# An antibody against a cyanobacterial coiled-coil protein

A tryptophan sits amid the helical surface that this antibody Fv covers, flanked by polar and charged side chains. The target is a coiled coil domain-containing protein from Cyanophyceae, possibly a single domain of it. Every structure and binding outcome here is a computational prediction, not an experimental measurement.

Target sequence: MANQLNKTLEQNAENQKRYKEKVKAQIDKIDARIDEFRAKVDQAEADGKLKYQNMLEELTAKRDAAQQKFDELQNASESAWDDLQKGFESAWQELDQSFQKAVNNF

Starting antibody: VH: EVQLVESGGGLVKPGGSLKLSCAASGFDDDFAYMSWVRQSPEKRLEWVATIGQFGSISYYPDSVKGRFTISRDNAKNTLYLQMSSLRSDDTAIYYCTRLVFTLPFFEYWGQGTILTVSS VL: DIVVTQSPKFMSTSAGDRVSITCKARQDISKFLNWYQQKPGQSPKLLIYRATSRHTGVPDRFTGSGSGTDFTLTISSVQSEDVADYFCQQGLGYPLTFGAGTKLELK

A model of the two together, with the target as the first chain:
Amino acid sequence: MANQLNKTLEQNAENQKRYKEKVKAQIDKIDARIDEFRAKVDQAEADGKLKYQNMLEELTAKRDAAQQKFDELQNASESAWDDLQKGFESAWQELDQSFQKAVNNF
Amino acid sequence: EVQLVESGGGLVKPGGSLKLSCAASGFDDDFAYMSWVRQSPEKRLEWVATIGQFGSISYYPDSVKGRFTISRDNAKNTLYLQMSSLRSDDTAIYYCTRLVFTLPFFEYWGQGTILTVSS
Amino acid sequence: DIVVTQSPKFMSTSAGDRVSITCKARQDISKFLNWYQQKPGQSPKLLIYRATSRHTGVPDRFTGSGSGTDFTLTISSVQSEDVADYFCQQGLGYPLTFGAGTKLELK
Repeated sequence: MANQLNKTLEQNAENQKRYKEKVKAQIDKIDARIDEFRAKVDQAEADGKLKYQNMLEELTAKRDAAQQKFDELQNASESAWDDLQKGFESAWQELDQSFQKAVNNF
Repeated sequence: EVQLVESGGGLVKPGGSLKLSCAASGFDDDFAYMSWVRQSPEKRLEWVATIGQFGSISYYPDSVKGRFTISRDNAKNTLYLQMSSLRSDDTAIYYCTRLVFTLPFFEYWGQGTILTVSS
Repeated sequence: DIVVTQSPKFMSTSAGDRVSITCKARQDISKFLNWYQQKPGQSPKLLIYRATSRHTGVPDRFTGSGSGTDFTLTISSVQSEDVADYFCQQGLGYPLTFGAGTKLELK
């Protein structure tokens, strides 16, 4: 009984570690693309620049919100993991929507 | 190493429905955006659906929007495409693909499964 | 929709020759242009992403170049295994769209 419980806890910890690593990698890819969008805003003509700045601000805010939820998840206790994971995935959905809007307009 | 294996293709009459499956394995990152891309008999390639890694976000071109539904079961590493209101111009090879969503490009492709829509 | 146009549609060449395939976008797509190879009876495979980056395992003889609206895939010394259809695909905006393809044959 105790040995099987310990094996289950080790598997949960490993699954959570893989989840965190994969999320980190995807946030890093979004950050790289945000840097490219920012460079395009800096070079934009005046009459289009405000639109691009507003889209970049929205994207950055959603990215920061997802990062904050991810930071909470990285420090989660076992009992808090499921609820924090749901909160993170909701924030990711908003980030993805904002990112796809940016891809289509930059 | 990376494998994407499609199944479920066949012959369907116009107006019919069919569900495609794609079994995924061998990824270093099982956590990926996935897509369906089709190739017509004239060899034209067309993107037809994308789904995010959590399965909650999906998007489609106008040509299939409202008729096709992409879904995934991450526990089974399986991607699906439910197709309805099929038309003769949906006849194609349907490829399951892994999408690098930030750039975007289709990194890995399955062997394809054939859908024929004919009277 | 962002249209990309490939030329030529067909190309017949000799082994060892240098060949170029062009892809022209209707609008500035920066470097968001990708190239795929489809050998007879096979599915497409990624060759080049982001205009110039080779995917893992792609030989050095394949070179992508260009930015903005004009992009080129160059094969510096064609080999017999390079007989295939080649497709470009723009990745700037949805819907993601492909060129019509270029068929490469050997004489």

Numbering is sequential along each chain. Antibody residues are marked heavy-chain or light-chain, and unmarked residues belong to the target. The tryptophan is W92, initially touched by all three heavy-chain CDR loops, while the light chain reaches R33, E36 and N104. Each step alters the parent, meaning the best design so far.

## Around W92 and the light-chain edge

Step 1 makes heavy-chain Y59S in CDR-H2, where the tyrosine rests against Q100. The variant ranks far worse, and the model cannot place it reliably. Serine is probably too short to cover the surface that the ring does.

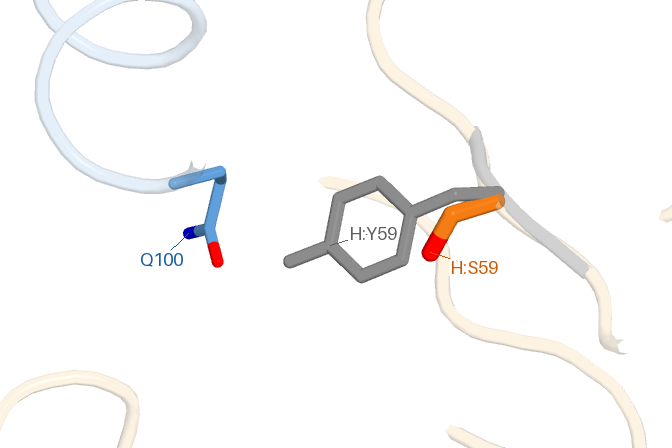
Heavy-chain Y59S beside Q100, overlaid on the parent's pose, with the old side chain gray, the new one orange and target residues blue. Dashes in these pictures mark polar contacts in a single prediction; the text counts only contacts that most of the models share.

Step 2 combines heavy-chain Q53K in CDR-H2 with heavy-chain F101R in CDR-H3. The glutamine touches W92, and the phenylalanine lies against Q26, I30, W92 and F99. Predicted affinity decreases sharply, with no dependable pose. Positive charge may be hard to accommodate on this largely hydrophobic patch, though either change could be responsible.

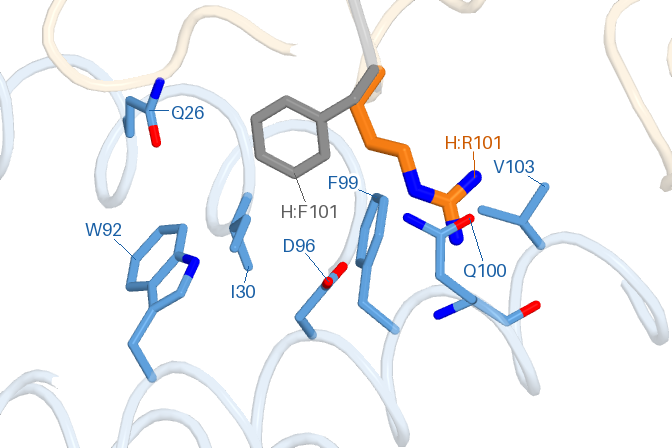
Heavy-chain F101R on the parent's pose, with Q26, I30, W92 and F99 among the residues drawn.

Step 3, light-chain F32Q, replaces a CDR-L1 ring that leans on R33. The ranking is essentially unchanged, so the parent stays. Glutamine only grazes R33, and light-chain R50 now lies near that like-charged arginine. The ring seems to contribute little.

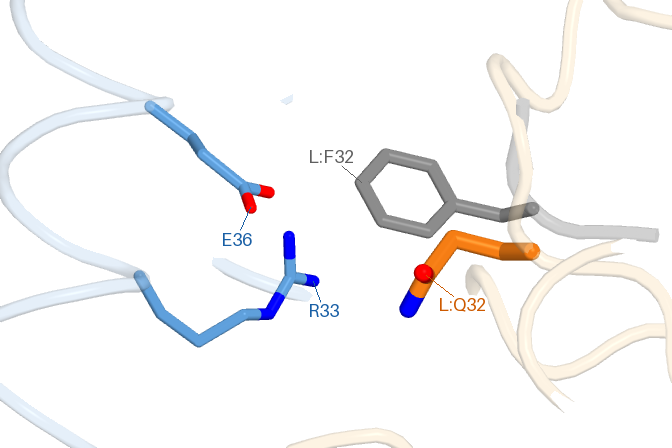
Light-chain F32Q with R33 and E36.

Step 4 pairs heavy-chain F54L with heavy-chain Y59F. The first position, in CDR-H2, nestles among Y19, F88, E89 and W92, and the second meets Q100. The pair is predicted to destabilize the complex severely, leaving the placement uncertain. An aromatic ring and a hydroxyl disappear together, so their costs cannot be separated.

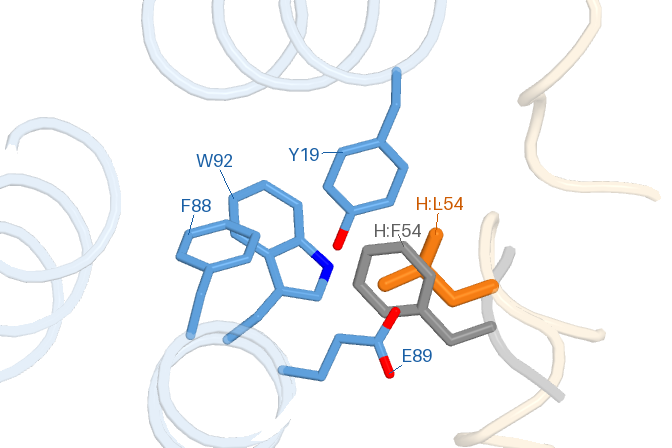
Heavy-chain F54L with Y19, F88, E89 and W92.

Step 5 introduces heavy-chain I57W, where a CDR-H2 isoleucine contacts Q93 and D96, and light-chain Y94F, where the CDR-L3 backbone hydrogen-bonds to N104. This design ranks far worse and has no trustworthy pose. Phenylalanine could still make a backbone bond, so crowding by the tryptophan is the likelier, though unproven, cause.

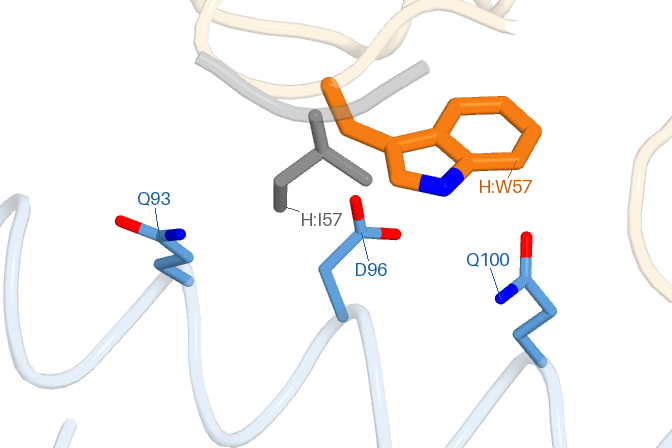
Heavy-chain I57W with Q93, D96 and Q100.

Step 6 puts heavy-chain F54H into the aromatic cluster around W92 and adds heavy-chain L103R, at a CDR-H3 position that just brushes R33. Much weaker binding is predicted, and the geometry is unresolved. Histidine is smaller and more polar than phenylalanine, and the arginine may repel R33. Either could matter.

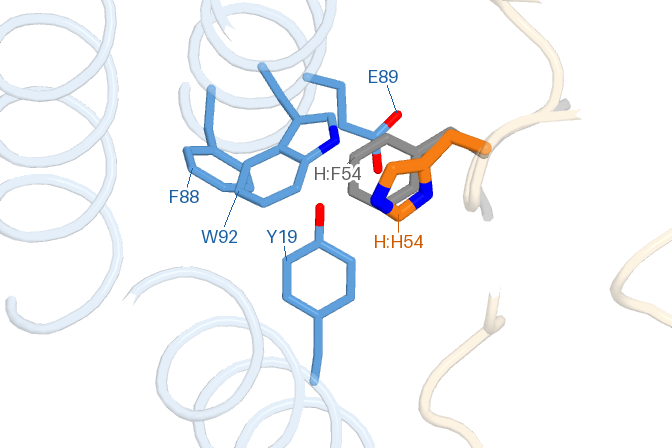
Heavy-chain F54H overlaid on the parent's pose, among Y19, F88, E89 and W92.

Step 7 makes light-chain F32W, at the ring on R33, and light-chain L92T, at a CDR-L3 leucine that skims V103, N104 and F106. Predicted affinity holds about level, and neither change is kept. The tryptophan reaches both R33 and E36, while the threonine only grazes V103. Heavy-chain D30 gains a salt bridge to R18, and light-chain Y94 settles against Q100. Extra contacts evidently need not improve the ranking.

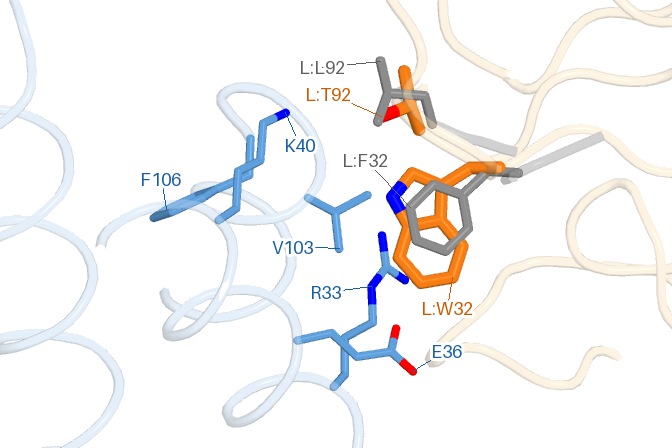
Light-chain F32W and L92T with R33, E36, K40, V103 and F106.

Step 8 tests heavy-chain F54I alone, at the ring contacting Y19, F88, E89 and W92. It is expected to hurt greatly, and no clear pose emerges. Isoleucine is also hydrophobic, which suggests that the cluster needs the size or flat shape of phenylalanine.

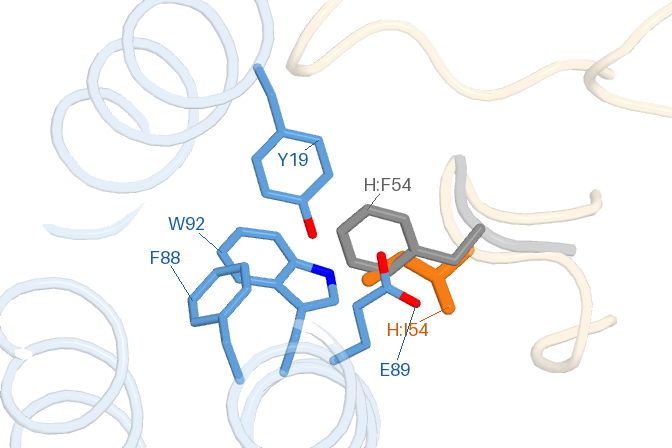
Heavy-chain F54I on the parent's pose, with Y19, F88, E89 and W92.

Step 9 joins heavy-chain Y59F, next to Q100, with light-chain L92V, at the faint contact with V103, N104 and F106. The result ranks far worse and cannot be positioned with confidence. Since light-chain position 92 accepted threonine in step 7, suspicion falls on the lost tyrosine hydroxyl, although that change is not isolated.

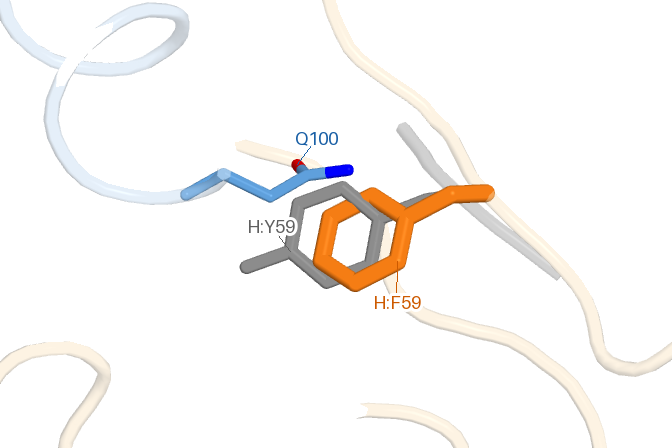
Heavy-chain Y59F beside Q100.

Step 10 makes heavy-chain I57S and F101S. The isoleucine covers Q93 and D96, and the phenylalanine spans Q26, I30, W92 and F99. The variant is predicted to bind more weakly, again without a reliable pose. Two small polar residues probably leave too much surface uncovered.

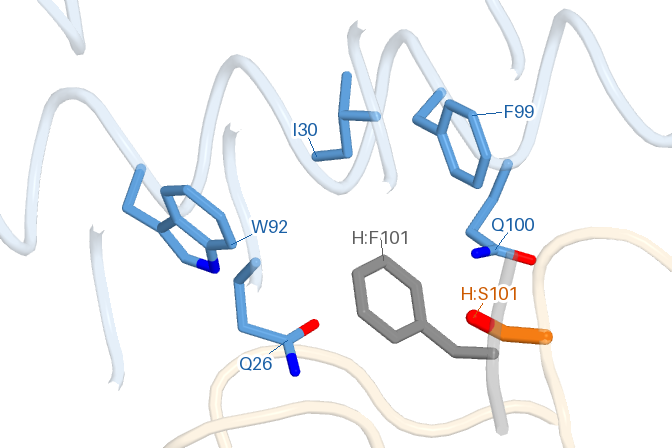
Heavy-chain F101S with Q26, I30, W92, F99 and Q100.

## CDR-H2 along the W92 helix

Step 11 brings together heavy-chain Q53I, at the glutamine against W92, and heavy-chain S56N, at a serine that hardly reaches Q93. The design ranks better and becomes the parent. The isoleucine contacts Q26 as well as W92. The asparagine hydrogen-bonds to the E89 backbone and lies against Q93, to which its own backbone also bonds. Elsewhere, heavy-chain D30 pairs with K22, heavy-chain Y59 meets D96 and light-chain Y94 meets Q100. The longer amide plausibly anchors the loop, but the two changes share the credit.

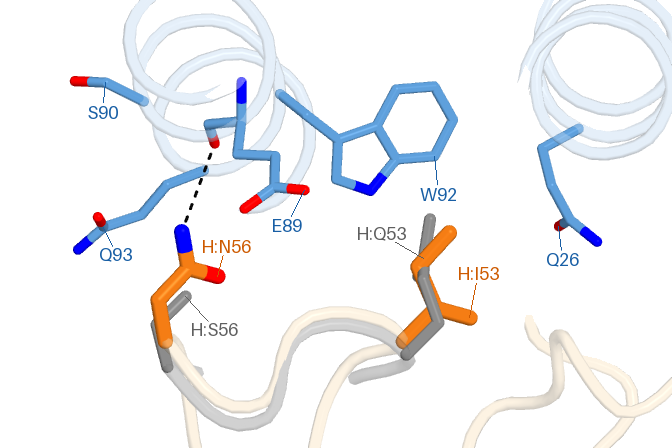
Heavy-chain S56N and Q53I with Q26, E89, S90, W92 and Q93.

Step 12 combines heavy-chain F54N, within the cluster around W92, with light-chain R50K, at the CDR-L2 salt bridge to E36. Predicted affinity decreases steeply, and the pose is uncertain. Lysine preserves the charge, so a small polar amide among the target's aromatic rings is the more likely problem.

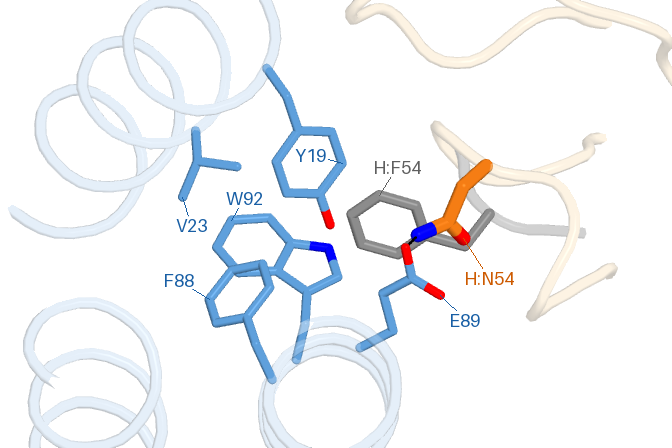
Heavy-chain F54N with Y19, V23, F88, E89 and W92.

## CDR-H1 and CDR-H3 along the basic helix

Step 13 makes heavy-chain D29I and F31V in CDR-H1. The aspartate lightly touches K22 and Q26. The phenylalanine lies on Y19 and K22, with its backbone bonded to Q26. The variant ranks far worse. Isoleucine finds no lasting contact, while valine still touches Y19 and K22 but lacks the Q26 bond. Heavy-chain N56 loses its backbone bond to Q93, although heavy-chain D28 gains salt bridges to R18 and K22. Losing the broad ring may outweigh those new pairs.

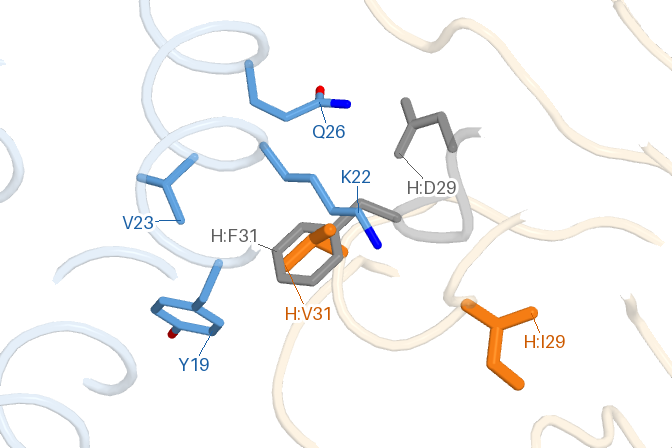
Heavy-chain F31V and D29I with Y19, K22, V23 and Q26.

Step 14 is heavy-chain T102E in CDR-H3, where threonine contacts K29, I30 and F99 and bonds to R33 through its backbone. The change is predicted to stabilize the complex and is carried forward. Glutamate keeps that bond and lies against K29, R33 and F99, while heavy-chain F31 loses its backbone bond to Q26. A negative charge probably suits the two basic neighbors, though no salt bridge is modelled.

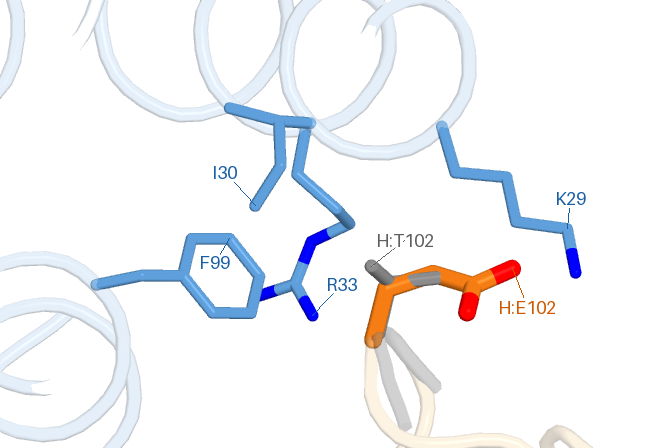
Heavy-chain T102E with K29, I30, R33 and F99.

Step 15 couples heavy-chain D29F, at the slight contact with K22 and Q26, with heavy-chain I53Q, which restores glutamine where isoleucine touches Q26 and W92. This design is predicted to bind much more tightly and becomes the parent. The glutamine hydrogen-bonds to Q26, but the phenylalanine has no persistent target contact. Heavy-chain D28 forms salt bridges to R18 and K22, and heavy-chain F31 reaches R18. Meanwhile, heavy-chain F101 leaves I30 and F99, and the heavy-chain E102 side chain leaves R33.

The new hydrogen bond or a repositioned CDR-H1 may be responsible, and neither change is isolated. The same salt bridges appear in step 13, so they cannot by themselves explain the gain.

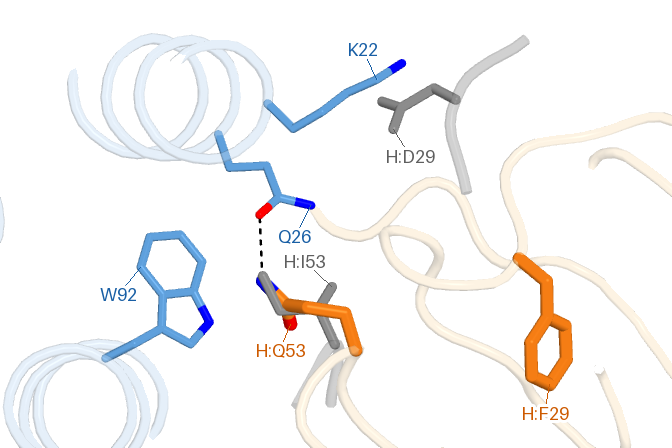
Heavy-chain I53Q and D29F with K22, Q26 and W92.

Step 16, heavy-chain E102D, shortens the acid that rests on K29 and bonds to R33 through its backbone. The ranking scarcely moves, and glutamate stays. Aspartate preserves both contacts, although a salt bridge from light-chain D28 to K40 disappears. Charge may matter more than length here.

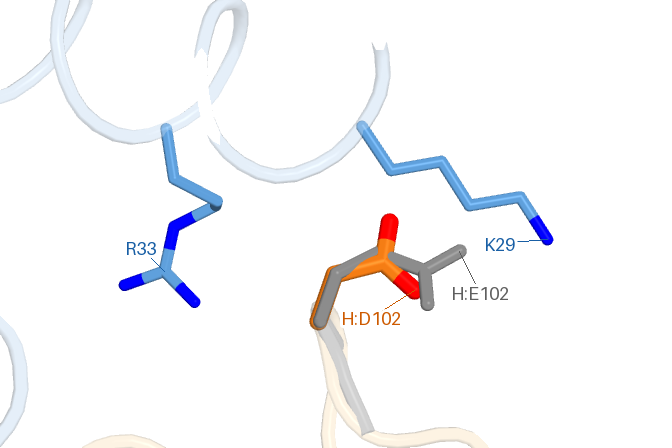
Heavy-chain E102D with K29 and R33.

## The rings beside W92

Step 17 makes heavy-chain Y33A in CDR-H1, where tyrosine hydrogen-bonds to W92 and D96 and also rests on D96. The change is predicted to destabilize the complex severely, and no firm placement results. Alanine has neither the ring nor the hydroxyl, so it probably forfeits packing and hydrogen bonding together.

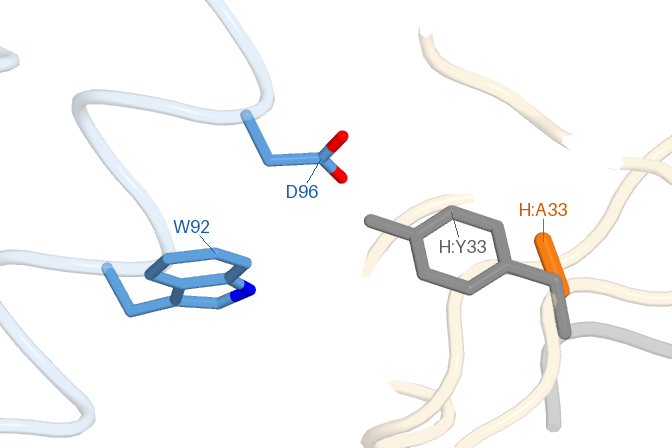
Heavy-chain Y33A with W92 and D96.

Step 18 tests heavy-chain F54L by itself, at the ring among Y19, F88, E89 and W92. It ranks far worse. The antibody adopts a different pose, with leucine against K22, V23, Q26 and W92. Leucine apparently cannot hold the place that phenylalanine occupies.

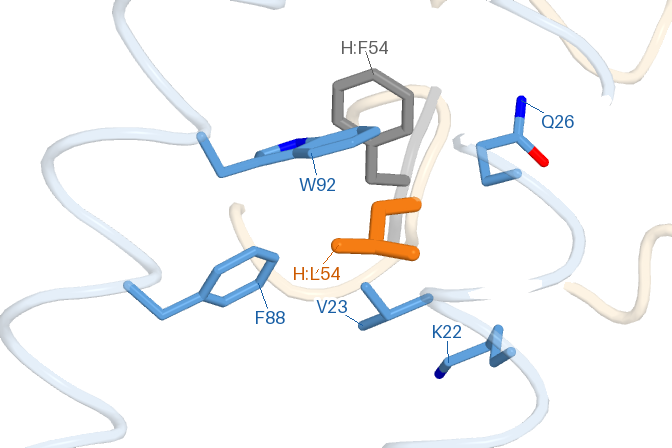
Heavy-chain F54L with K22, V23, Q26, F88 and W92, with the parent laid onto the new pose.

## The resulting interface

The best design comes from step 15. It carries heavy-chain D29F, S56N and T102E, ranks far better than the start and has a confidently predicted interface.

Final antibody: VH: EVQLVESGGGLVKPGGSLKLSCAASGFDFDFAYMSWVRQSPEKRLEWVATIGQFGNISYYPDSVKGRFTISRDNAKNTLYLQMSSLRSDDTAIYYCTRLVFELPFFEYWGQGTILTVSS VL: DIVVTQSPKFMSTSAGDRVSITCKARQDISKFLNWYQQKPGQSPKLLIYRATSRHTGVPDRFTGSGSGTDFTLTISSVQSEDVADYFCQQGLGYPLTFGAGTKLELK

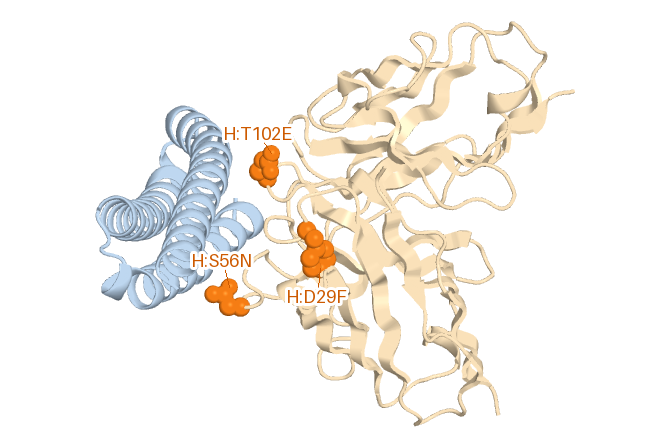
The whole final complex, with the target pale blue, the antibody pale orange and side chains that differ from the start as orange spheres.

The predictions favor an aromatic core around W92. The clearest preferences, each backed by a single change, are for heavy-chain F54 in the Y19, F88 and W92 cluster, heavy-chain Y33 bonding to W92 and D96, and heavy-chain Y59 on Q100, a tyrosine that in the final model also bonds to D96. Paired changes suggest keeping heavy-chain F31, I57 and F101 as well.

Around that core, the models favor amides at heavy-chain 53 and 56 that bond to Q26 and the E89 backbone, and an acid at heavy-chain 102 near K29. Heavy-chain F29 belongs to the best combination without an evident contact role. Salt bridges from heavy-chain D28 to R18 and K22, light-chain D28 to K40 and light-chain R50 to E36 line the edges, though their individual value is unestablished. Light-chain positions 32 and 92 appear tolerant.

The predictions argue against shrinking the core rings or replacing heavy-chain F54 with aliphatic or polar residues. Less certainly, they disfavor removing the heavy-chain Y59 hydroxyl, putting tryptophan at heavy-chain 57 and adding positive charge near W92 or R33.